The target is a ricin B lectin domain-containing protein from Tulosesus angulatus, with the sequence: MGFNDPQVIKNIAFGNRVADLKADEINAPVIGWTFNGGANQQWTLEPEHGKEYKISTTADGNVVYVSSKDPAAGDNLTVGGESSVYTVQEYNGFYHLAPPNSISIDAEDGTILYWTLSNAANGTKITLKPANNTVNQLWALNAA

The starting design is a 63-residue minibinder: YAIDFADLLDFSDEELDEYARRQFRGALAEDPDDDIEELSEDEEDEQFENWKSALYILIKRQQ

This is the structural model for those sequences.
């Protein structure tokens, strides 16, 4: 049913780039980085309801959660002690990752927001951006 | 406007290449970050090919 093992969250648009916790900053950002198998590239998807998950990793032995409390276009993803629930929505064998309330946003003013990596340069922050039918908003989830 | 992946089934290879280049360049322009070293020209070319390859995979899955 869910994702029983920690996941590597790989961006399909850029070669070998995965979601990575940048360990050297307070309220550390989630970035794109070349895969290396480190613990900061392994994410636990804790099931909530339906397709919704809390997403966490470890930082210096502590569990930290990705959070988007008041999600808006352009927001960076960061981690901390508090969590948000993300919708993990399958699309053709890949996944979109959407923050709270993104899927239910009214089409008139609302935009579905997805985790987006815009550049392959290591350290590029993963951001929330409006759905735009581009491959850099799609992710592969692979058991670590 | 972004085009639905199914609508790309009718594109020629040249049209797909042009579409993919526009999307790739548009993405790079959206989030400049002064703290990050830019990719080399060779690395950008490599990443564009990966972008295009991913696009082809999604188009193929529409069939």
């Amino acid at each position: 049913m869910g994702f029983n093992d920690p996941q590597v969250i790989k961006n399909i648009a850029f070669g070998n780039r995965v979601a990575d916790l940048k360990a050297d900053e307070i309220n550390a950002p989630v970035i794109g980085w070349t895969f290396n198998g480190g613990a900061n590239q392994q994410w636990t998807l804790e099931p909530e309801h339906g397709k919704e998950y809390k997403i966490s990793t470890t930082a210096d032995g502590n569990v930290v959660y990705v959070s988007s409390k008041d999600p808006a276009a352009g927001d960076n993803l960061t981690v901390g002690g508090e969590s948000s629930v993300y919708t993990v929505q399958e699309y053709n064998g890949f996944y979109h990752l959407a923050p709270p309330n993104s899927i239910s946003i009214d089409a008139e003013d609302g935009t579905i927001l997805y985790w987006t990596l815009s550049n392959a340069a290591n350290g590029t922050k993963i951001t929330l951006k409006p759905a735009n039918n581009t491959v850099n908003q799609l992710w592969a989830l692979n058991a670590a | 406007y972004a085009i639905d992946f199914a609508d790309l089934l009718d594109f020629s290879d040249e049209e797909l290449d042009e579409y993919a280049r526009r999307q790739f360049r548009g993405a790079l322009a959206e989030d400049p970050d002064d703290d990050i070293e830019e990719l080399s020209e060779d690395e950008e070319d490599e990443q564009f090919e990966n972008w295009k390859s991913a696009l082809y995979i999604l188009i193929k899955r529409q069939q």

The site on the target is mostly loops. Ile12, Ala13, Phe14, Tyr91, Phe94, Val135 and Leu138 form a nonpolar surface, met mainly by the binder's third helix and Phe5. Beside it, a more polar stretch from Ser118 to Lys129 faces the binder's second helix and the loop that follows. All structures and outcomes here are model predictions, and none has been checked by experiment.

## Mutant 1: positions 36 and 58

Swapped into the starting design, Ile36→Ala/Leu58→Met is predicted to boost binding. In the third helix, Met58 keeps leucine's contacts with target Phe94 and Leu138 and trades Val135 for Ile12 and Tyr91, so its flexible chain may fit this surface better. Ala36, in the loop, gives up target Ala121 but stays against Gly123 and Thr124, while nearby binder Asp31 gains a hydrogen bond to Thr127. Either substitution could be responsible, and both go forward in the new running best.

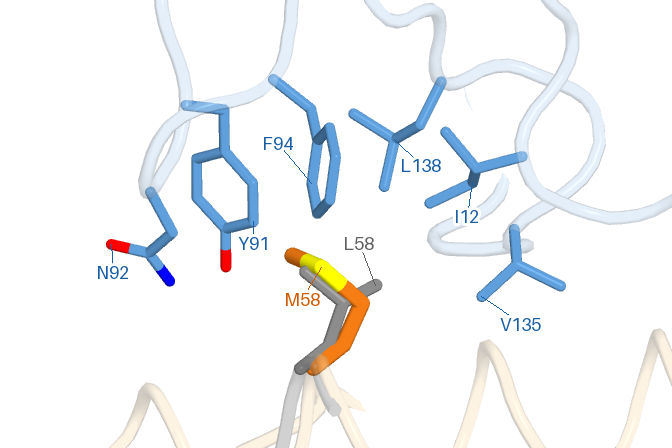
Leu58→Met among target Ile12, Tyr91, Asn92, Phe94, Val135 and Leu138, with the old side chain gray, the new one orange and the target's residues blue. Throughout, dashed lines are the polar contacts of just the one model drawn; some don't hold up in repeat predictions, and the text doesn't count them.

## Mutant 2: positions 2, 26 and 61

With Ala2→Asn/Gly26→Gln/Arg61→Lys, the modelled interaction is reinforced. Asn2 hydrogen-bonds to the backbone of target Asn132, where alanine only rested against that residue. Lys61 reproduces arginine's contacts, bonding to the Asn92 backbone and lying against Asn92 and Phe94. Gln26 has no lasting contact with the target, though replacing glycine may steady the second helix. The credit cannot be divided, and this mutant becomes the running best.

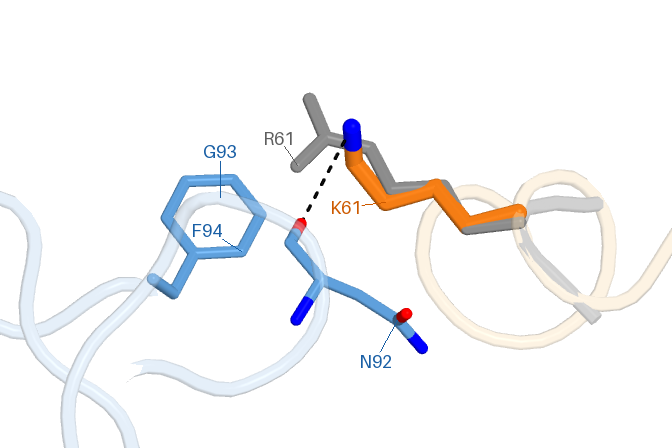
Arg61→Lys beside target Asn92, Gly93 and Phe94.

## Mutant 3: positions 37 and 55

The Glu37→Arg/Leu55→Ala variant is expected to bind far less avidly than the running best and is set aside. Glu37, in the loop, lay against target Asn122 and shared a backbone hydrogen bond with it, while Leu55 only grazed Val135. The mutant cannot be placed reliably on the target, so its contacts are unknown. Charge reversal in the loop or lost support for the third helix might be the cause.

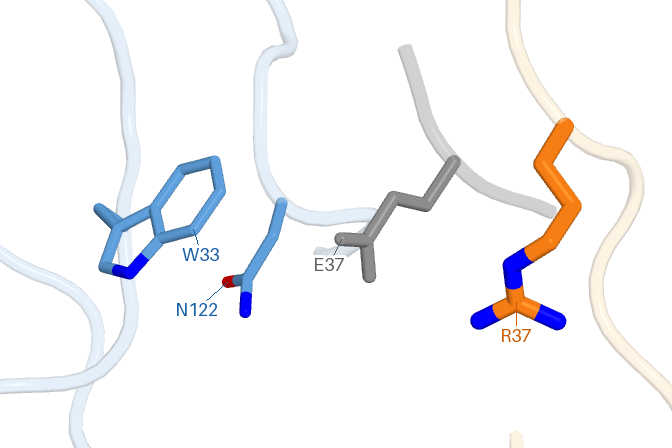
Glu37→Arg, laid onto the earlier design's pose, near target Trp33 and Asn122.

## Mutant 4: positions 56 and 61

The predicted consequence of Tyr56→Arg/Lys61→Ala is preserved binding. Neither residue at position 56 engages the target steadily. Ala61 still touches target Asn92 but loses the backbone hydrogen bond and the Phe94 contact, while binder Met58 picks up Asn92. The long basic side chain therefore seems dispensable. The running best stays as it is.

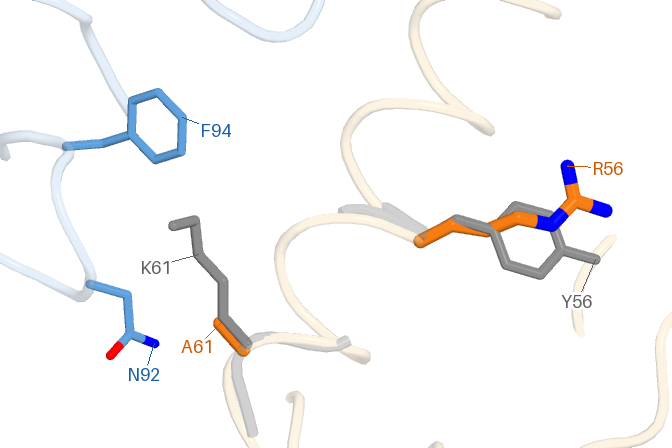
Tyr56→Arg/Lys61→Ala with target Asn92 and Phe94.

## Mutant 5: positions 3 and 50

Once Ile3→Gln/Asn50→Met is made, the binder is predicted to grip much more loosely, and the pair is dropped. The local contacts explain little: Gln3 brushes target Asn133 as isoleucine did, and Met50 lies against Phe14 as asparagine did. Elsewhere, hydrogen bonds disappear from binder Asn2, Asp31 and Gln47 to target Asn132, Thr127 and Gly15 respectively, which suggests a small shift across the whole interface.

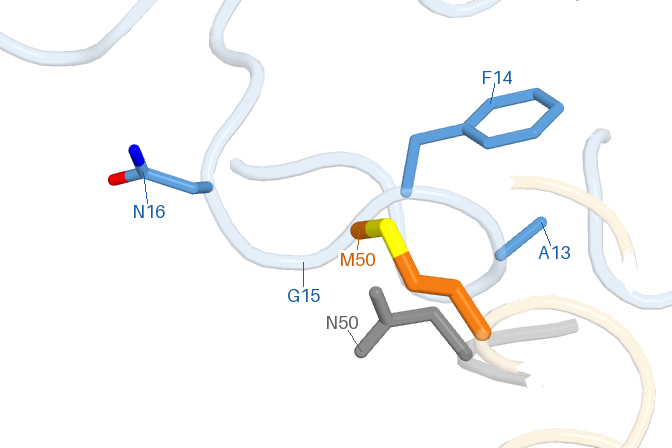
Asn50→Met beside target Ala13, Phe14, Gly15 and Asn16.

## Mutant 6: positions 23 and 51

Introduced into the running best, Gln23→Lys/Trp51→Tyr impairs predicted binding and is not kept. Lys23 touches target Thr134 just as glutamine did. In the third helix, Tyr51 retains the backbone bond to Ala13 and the packing against Ala13, Phe14 and Val135, but exchanges the Asn136 contact for a hydrogen bond to Thr134. Binder Asn2 also loses its hydrogen bond, and Ile57 leaves target Phe94. Tryptophan's broader ring may fill this space better, although Lys23 could share the cost.

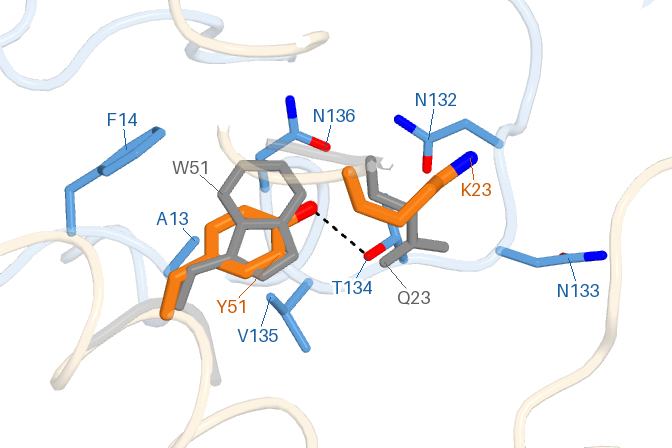
Gln23→Lys/Trp51→Tyr with target Ala13, Phe14 and Asn132 through Asn136.

## Mutant 7: positions 28 and 47

Under Leu28→Val/Gln47→Ala, the computed interaction is essentially undisturbed. Leu28, in the second helix, rested on target Asn119, which valine hardly reaches. Gln47, in the third, lay against Phe14 and Ala120 and bonded to the Gly15 backbone, whereas alanine makes only glancing contacts. These interactions appear to contribute little, but trimming them brings no gain, so the running best stands.

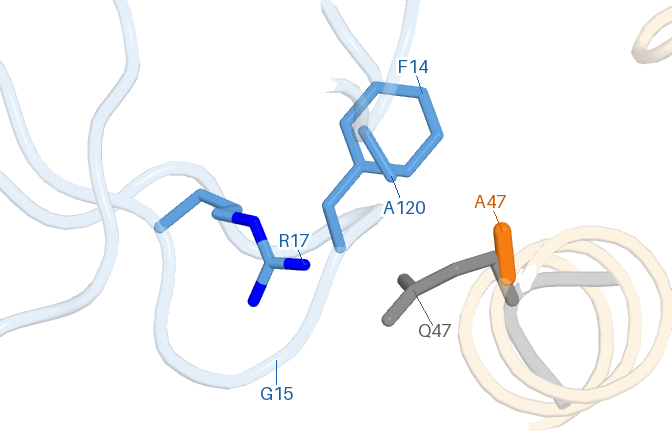
Gln47→Ala near target Phe14, Gly15, Arg17 and Ala120.

## Mutant 8: positions 31, 47 and 61

The Asp31→Glu/Gln47→Met/Lys61→Arg variant is predicted to bind less avidly than the running best and is left behind. Asp31 hydrogen-bonded to target Ser118 and Thr127 and formed a salt bridge with Lys129. The longer Glu31 holds none of these, although binder Glu30 takes up Lys129. Met47 keeps glutamine's packing without the Gly15 bond, and Arg61 matches lysine's contacts. Since positions 47 and 61 have each tolerated alanine, a poor fit of Glu31 is the most plausible explanation.

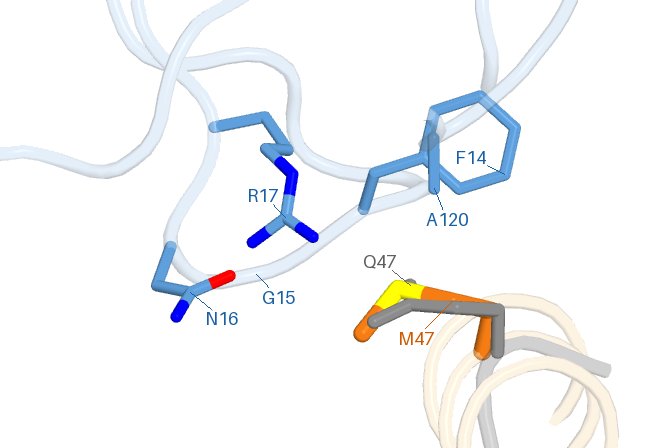
Gln47→Met beside target Phe14, Gly15, Asn16, Arg17 and Ala120.

## Mutant 9: positions 31 and 62

For Asp31→Asn/Gln62→Glu, the expected consequence is preserved binding. Asn31 stays against target Ser118 but loses aspartate's hydrogen bonds and salt bridge. At the end of the third helix, Glu62 hydrogen-bonds to target Tyr91 and Asn92, which glutamine only skimmed. The gain may offset the loss, or a short side chain may matter more than charge at position 31. Neither substitution is adopted.

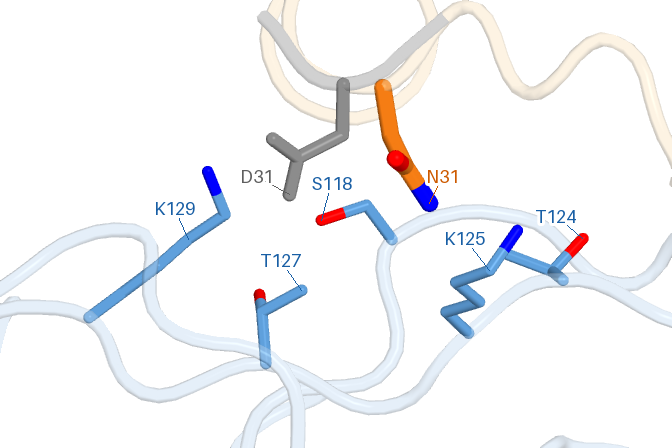
Asp31→Asn among target Ser118, Thr124, Lys125, Thr127 and Lys129.

## Mutant 10: positions 5, 33 and 39

Once Phe5→Trp/Asp33→Gln/Leu39→Ala is in place, the modelled grip is far looser, and the running best is retained. Trp5, in the first helix, touches target Thr134 instead of Leu138. In the loop, Gln33 lies against Asn119 and Ala121, giving up aspartate's hydrogen bond and salt bridge to Lys125, and Ala39 loses leucine's hold on Ala120 and Ala121. Binder Asp35 also parts from Lys125, Asp31 from Thr127 and Phe24 from Phe14. The loop seems to lose both polar and nonpolar anchors, though Trp5 may contribute.

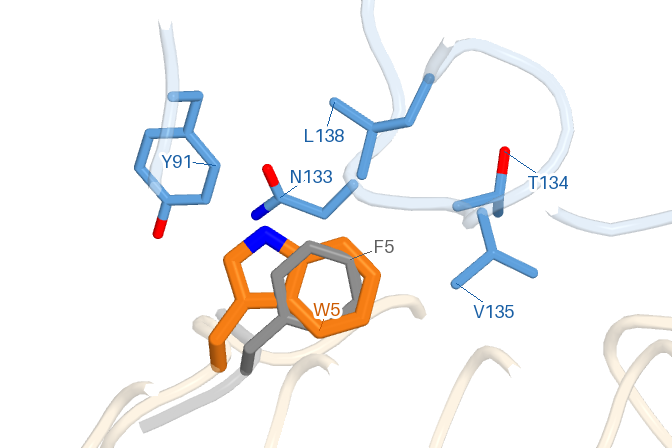
Phe5→Trp against target Tyr91, Asn133, Thr134, Val135 and Leu138.

## Mutant 11: positions 37 and 58

Placed in the running best, Glu37→Met/Met58→Arg is predicted to impair binding severely and is discarded. No dependable bound arrangement emerges. Met58 sat among target Ile12, Tyr91, Phe94 and Leu138, where a charged arginine would probably be costly to bury. Replacing Glu37 beside target Asn122 may hurt as well.

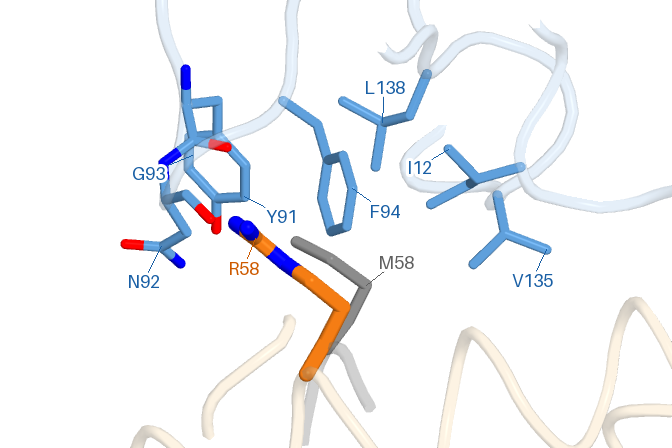
Met58→Arg, laid onto the earlier design's pose, among target Ile12, Tyr91, Asn92, Phe94, Val135 and Leu138.

## Mutant 12: positions 28, 33 and 39

With Leu28→Ala/Asp33→His/Leu39→Trp, the predicted interaction is badly undermined, and nothing is carried forward. The original residues met target Asn119, Lys125 and the Ala120–Ala121 pair respectively, but the mutant's placement is too uncertain to read new contacts. Histidine cannot supply the negative charge for Lys125, and tryptophan may be too bulky where leucine fitted. As in mutant 10, positions 33 and 39 change together, so their effects cannot be separated.

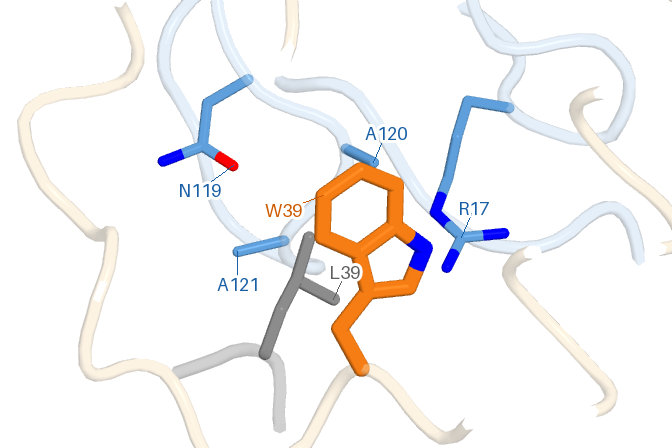
Leu39→Trp near target Arg17, Asn119, Ala120 and Ala121.

## Mutant 13: positions 3, 47 and 58

The Ile3→Leu/Gln47→Ala/Met58→Gln variant is expected to bind about as well as the running best, which it does not replace. Leu3 remains on the fringe of target Asn133, and Ala47 keeps only Phe14. Gln58 holds Ile12 and Leu138 and hydrogen-bonds to Asn92, but leaves Tyr91 and Phe94. Binder Ile57 and Lys61 also leave Phe94, and Lys61 loses its Asn92 bond. Position 58 apparently accepts a neutral polar chain of methionine's size, perhaps because Asn92 offers it a partner.

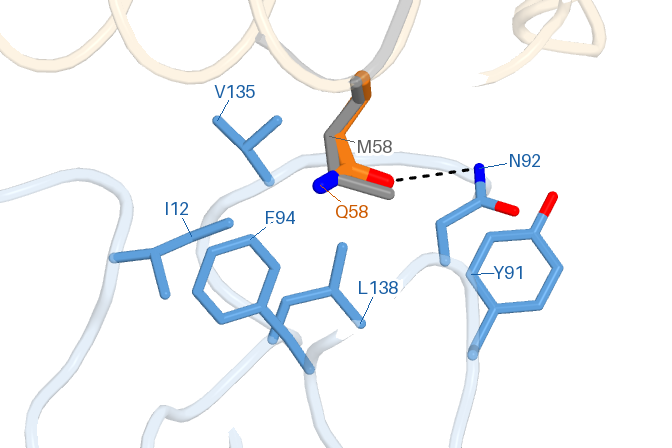
Met58→Gln among target Ile12, Tyr91, Asn92, Phe94, Val135 and Leu138.

## Mutant 14: positions 27, 28 and 55

The computed consequence of Ala27→Glu/Leu28→Ala/Leu55→Phe is greatly weakened binding, so the set is dropped. In the second helix, Glu27 adds hydrogen bonds to target Ser118 and Asn132 and a salt bridge to Lys129. Ala28 scarcely reaches Asn119, Phe55 grazes Val135 as leucine did, and binder Gln23 loses Thr134. These contacts do not explain so large a fall. Burying glutamate near binder Asp31, or disturbing the binder's own packing, may outweigh the new bonds.

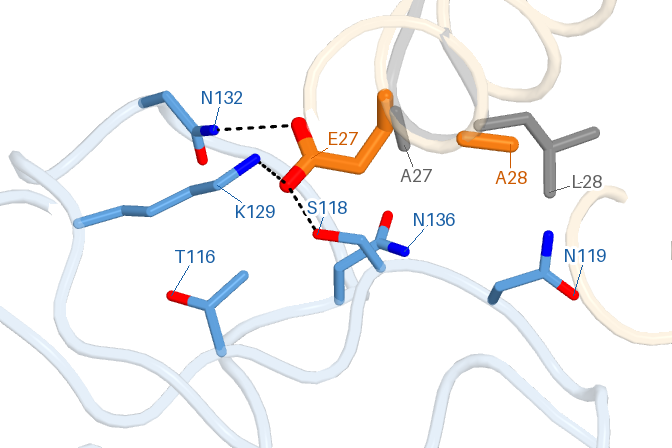
Ala27→Glu/Leu28→Ala with target Thr116, Ser118, Asn119, Lys129, Asn132 and Asn136.

## Mutant 15: positions 2, 47 and 50

Once Asn2→Asp/Gln47→Ala/Asn50→Gln is made, the binder is expected to grip about as tightly as the running best, which stays in place. Asp2 loses the backbone bond to target Asn132, Ala47 again keeps only Phe14, and Gln50 merely skims Ala13, Phe14 and Gly15. The Asn2 bond thus looks optional, which cautions against crediting it alone for the gain in mutant 2.

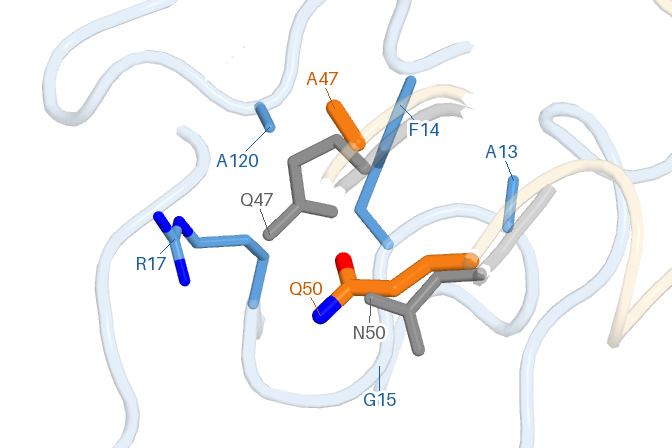
Gln47→Ala/Asn50→Gln beside target Ala13, Phe14, Gly15, Arg17 and Ala120.

## Mutant 16: positions 28, 55 and 57

Swapped into the running best, Leu28→Phe/Leu55→Tyr/Ile57→Leu impairs modelled binding and is not retained. Phe28 reaches target Phe14 as well as Asn119, Tyr55 settles against Val135, and Leu57 keeps isoleucine's contact with Phe94. However, binder Phe24 loses Phe14 and Gln23 loses Thr134. The added rings may displace existing packing in the second helix.

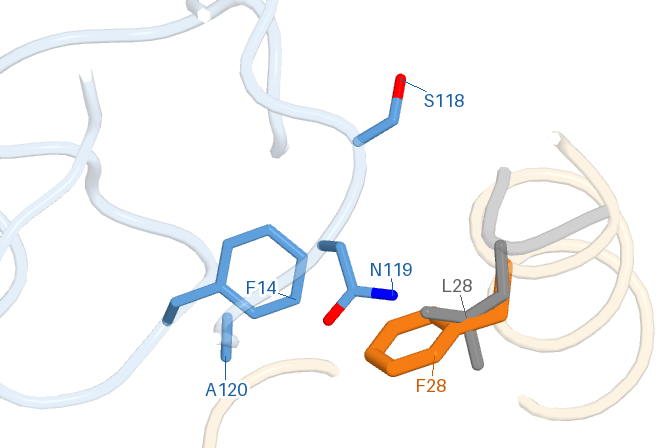
Leu28→Phe near target Phe14, Ser118, Asn119 and Ala120.

## Mutant 17: positions 3, 36 and 37

With Ile3→Asn/Ala36→Tyr/Glu37→Leu, the predicted interaction is strongly undermined, and the mutant is set aside. Asn3 moves against target Asn133. Tyr36 keeps Thr124 and bonds to the Lys125 backbone but leaves Gly123, while Leu37 loses the backbone bond to Asn122. The hydrogen bonds from binder Asn2 to Asn132 and Asp31 to Thr127 also go. A backbone bond needs no particular side chain, so its loss suggests that the loop has moved, possibly to accommodate tyrosine.

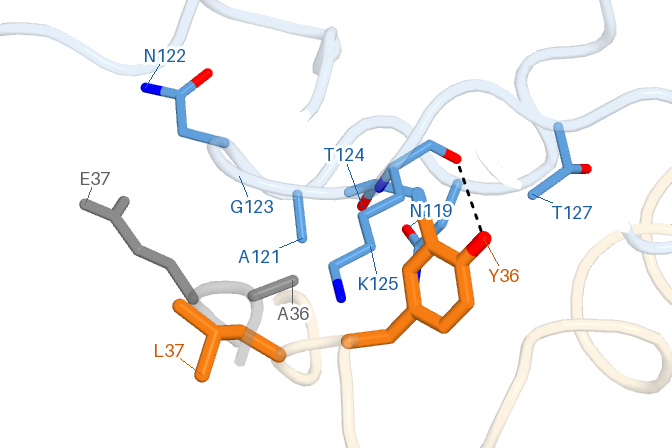
Ala36→Tyr/Glu37→Leu along target Asn119, Ala121 through Lys125, and Thr127.

## What the target wants

The best design overall is mutant 2, which carries Ala2→Asn/Gly26→Gln/Ile36→Ala/Leu58→Met/Arg61→Lys and is predicted to bind better than the starting design: YNIDFADLLDFSDEELDEYARRQFRQALAEDPDDDAEELSEDEEDEQFENWKSALYIMIKKQQ

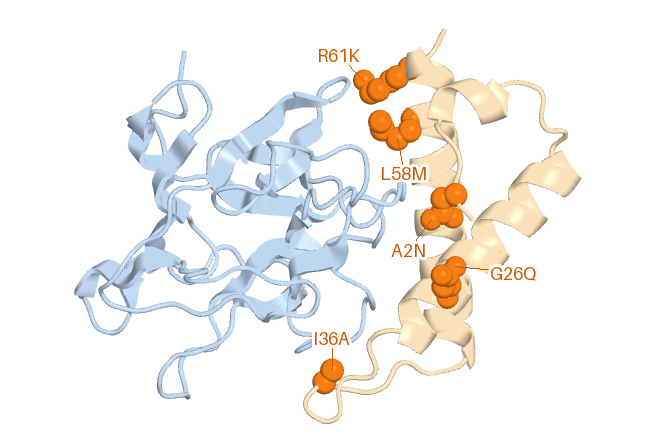
The final complex, with the target pale blue, the binder pale orange and the side chains that differ from the start as orange spheres.

The predictions favor covering the target's nonpolar surface with binder Phe5, Phe24, Trp51, Ala54, Ile57 and Met58. Tryptophan at 51 and an uncharged, flexible chain at 58 look preferable, with glutamine tolerated at 58.

Along the target's polar stretch, they favor a close-fitting, acidic binder loop: a short side chain at 31, with aspartate reaching Ser118, Thr127 and Lys129, and Asp33 and Asp35 facing Lys125. A small residue at 36, glutamate at 37 and leucine at 39 complete the fit against target residues 120 to 124. Binder positions 2, 47, 56 and 61 appear more forgiving, and 28 accepts leucine or valine.

Because every substitution came with others, the warnings are provisional. The predictions disfavor arginine at 58, glutamate at 27 or 31, methionine at 50, large rings at 28, 36 or 39, and replacing Asp33, Glu37, Leu39 or Leu55. Extra contacts often accompany weaker predicted binding here, so an addition is most promising when it leaves both the nonpolar packing and the loop in place.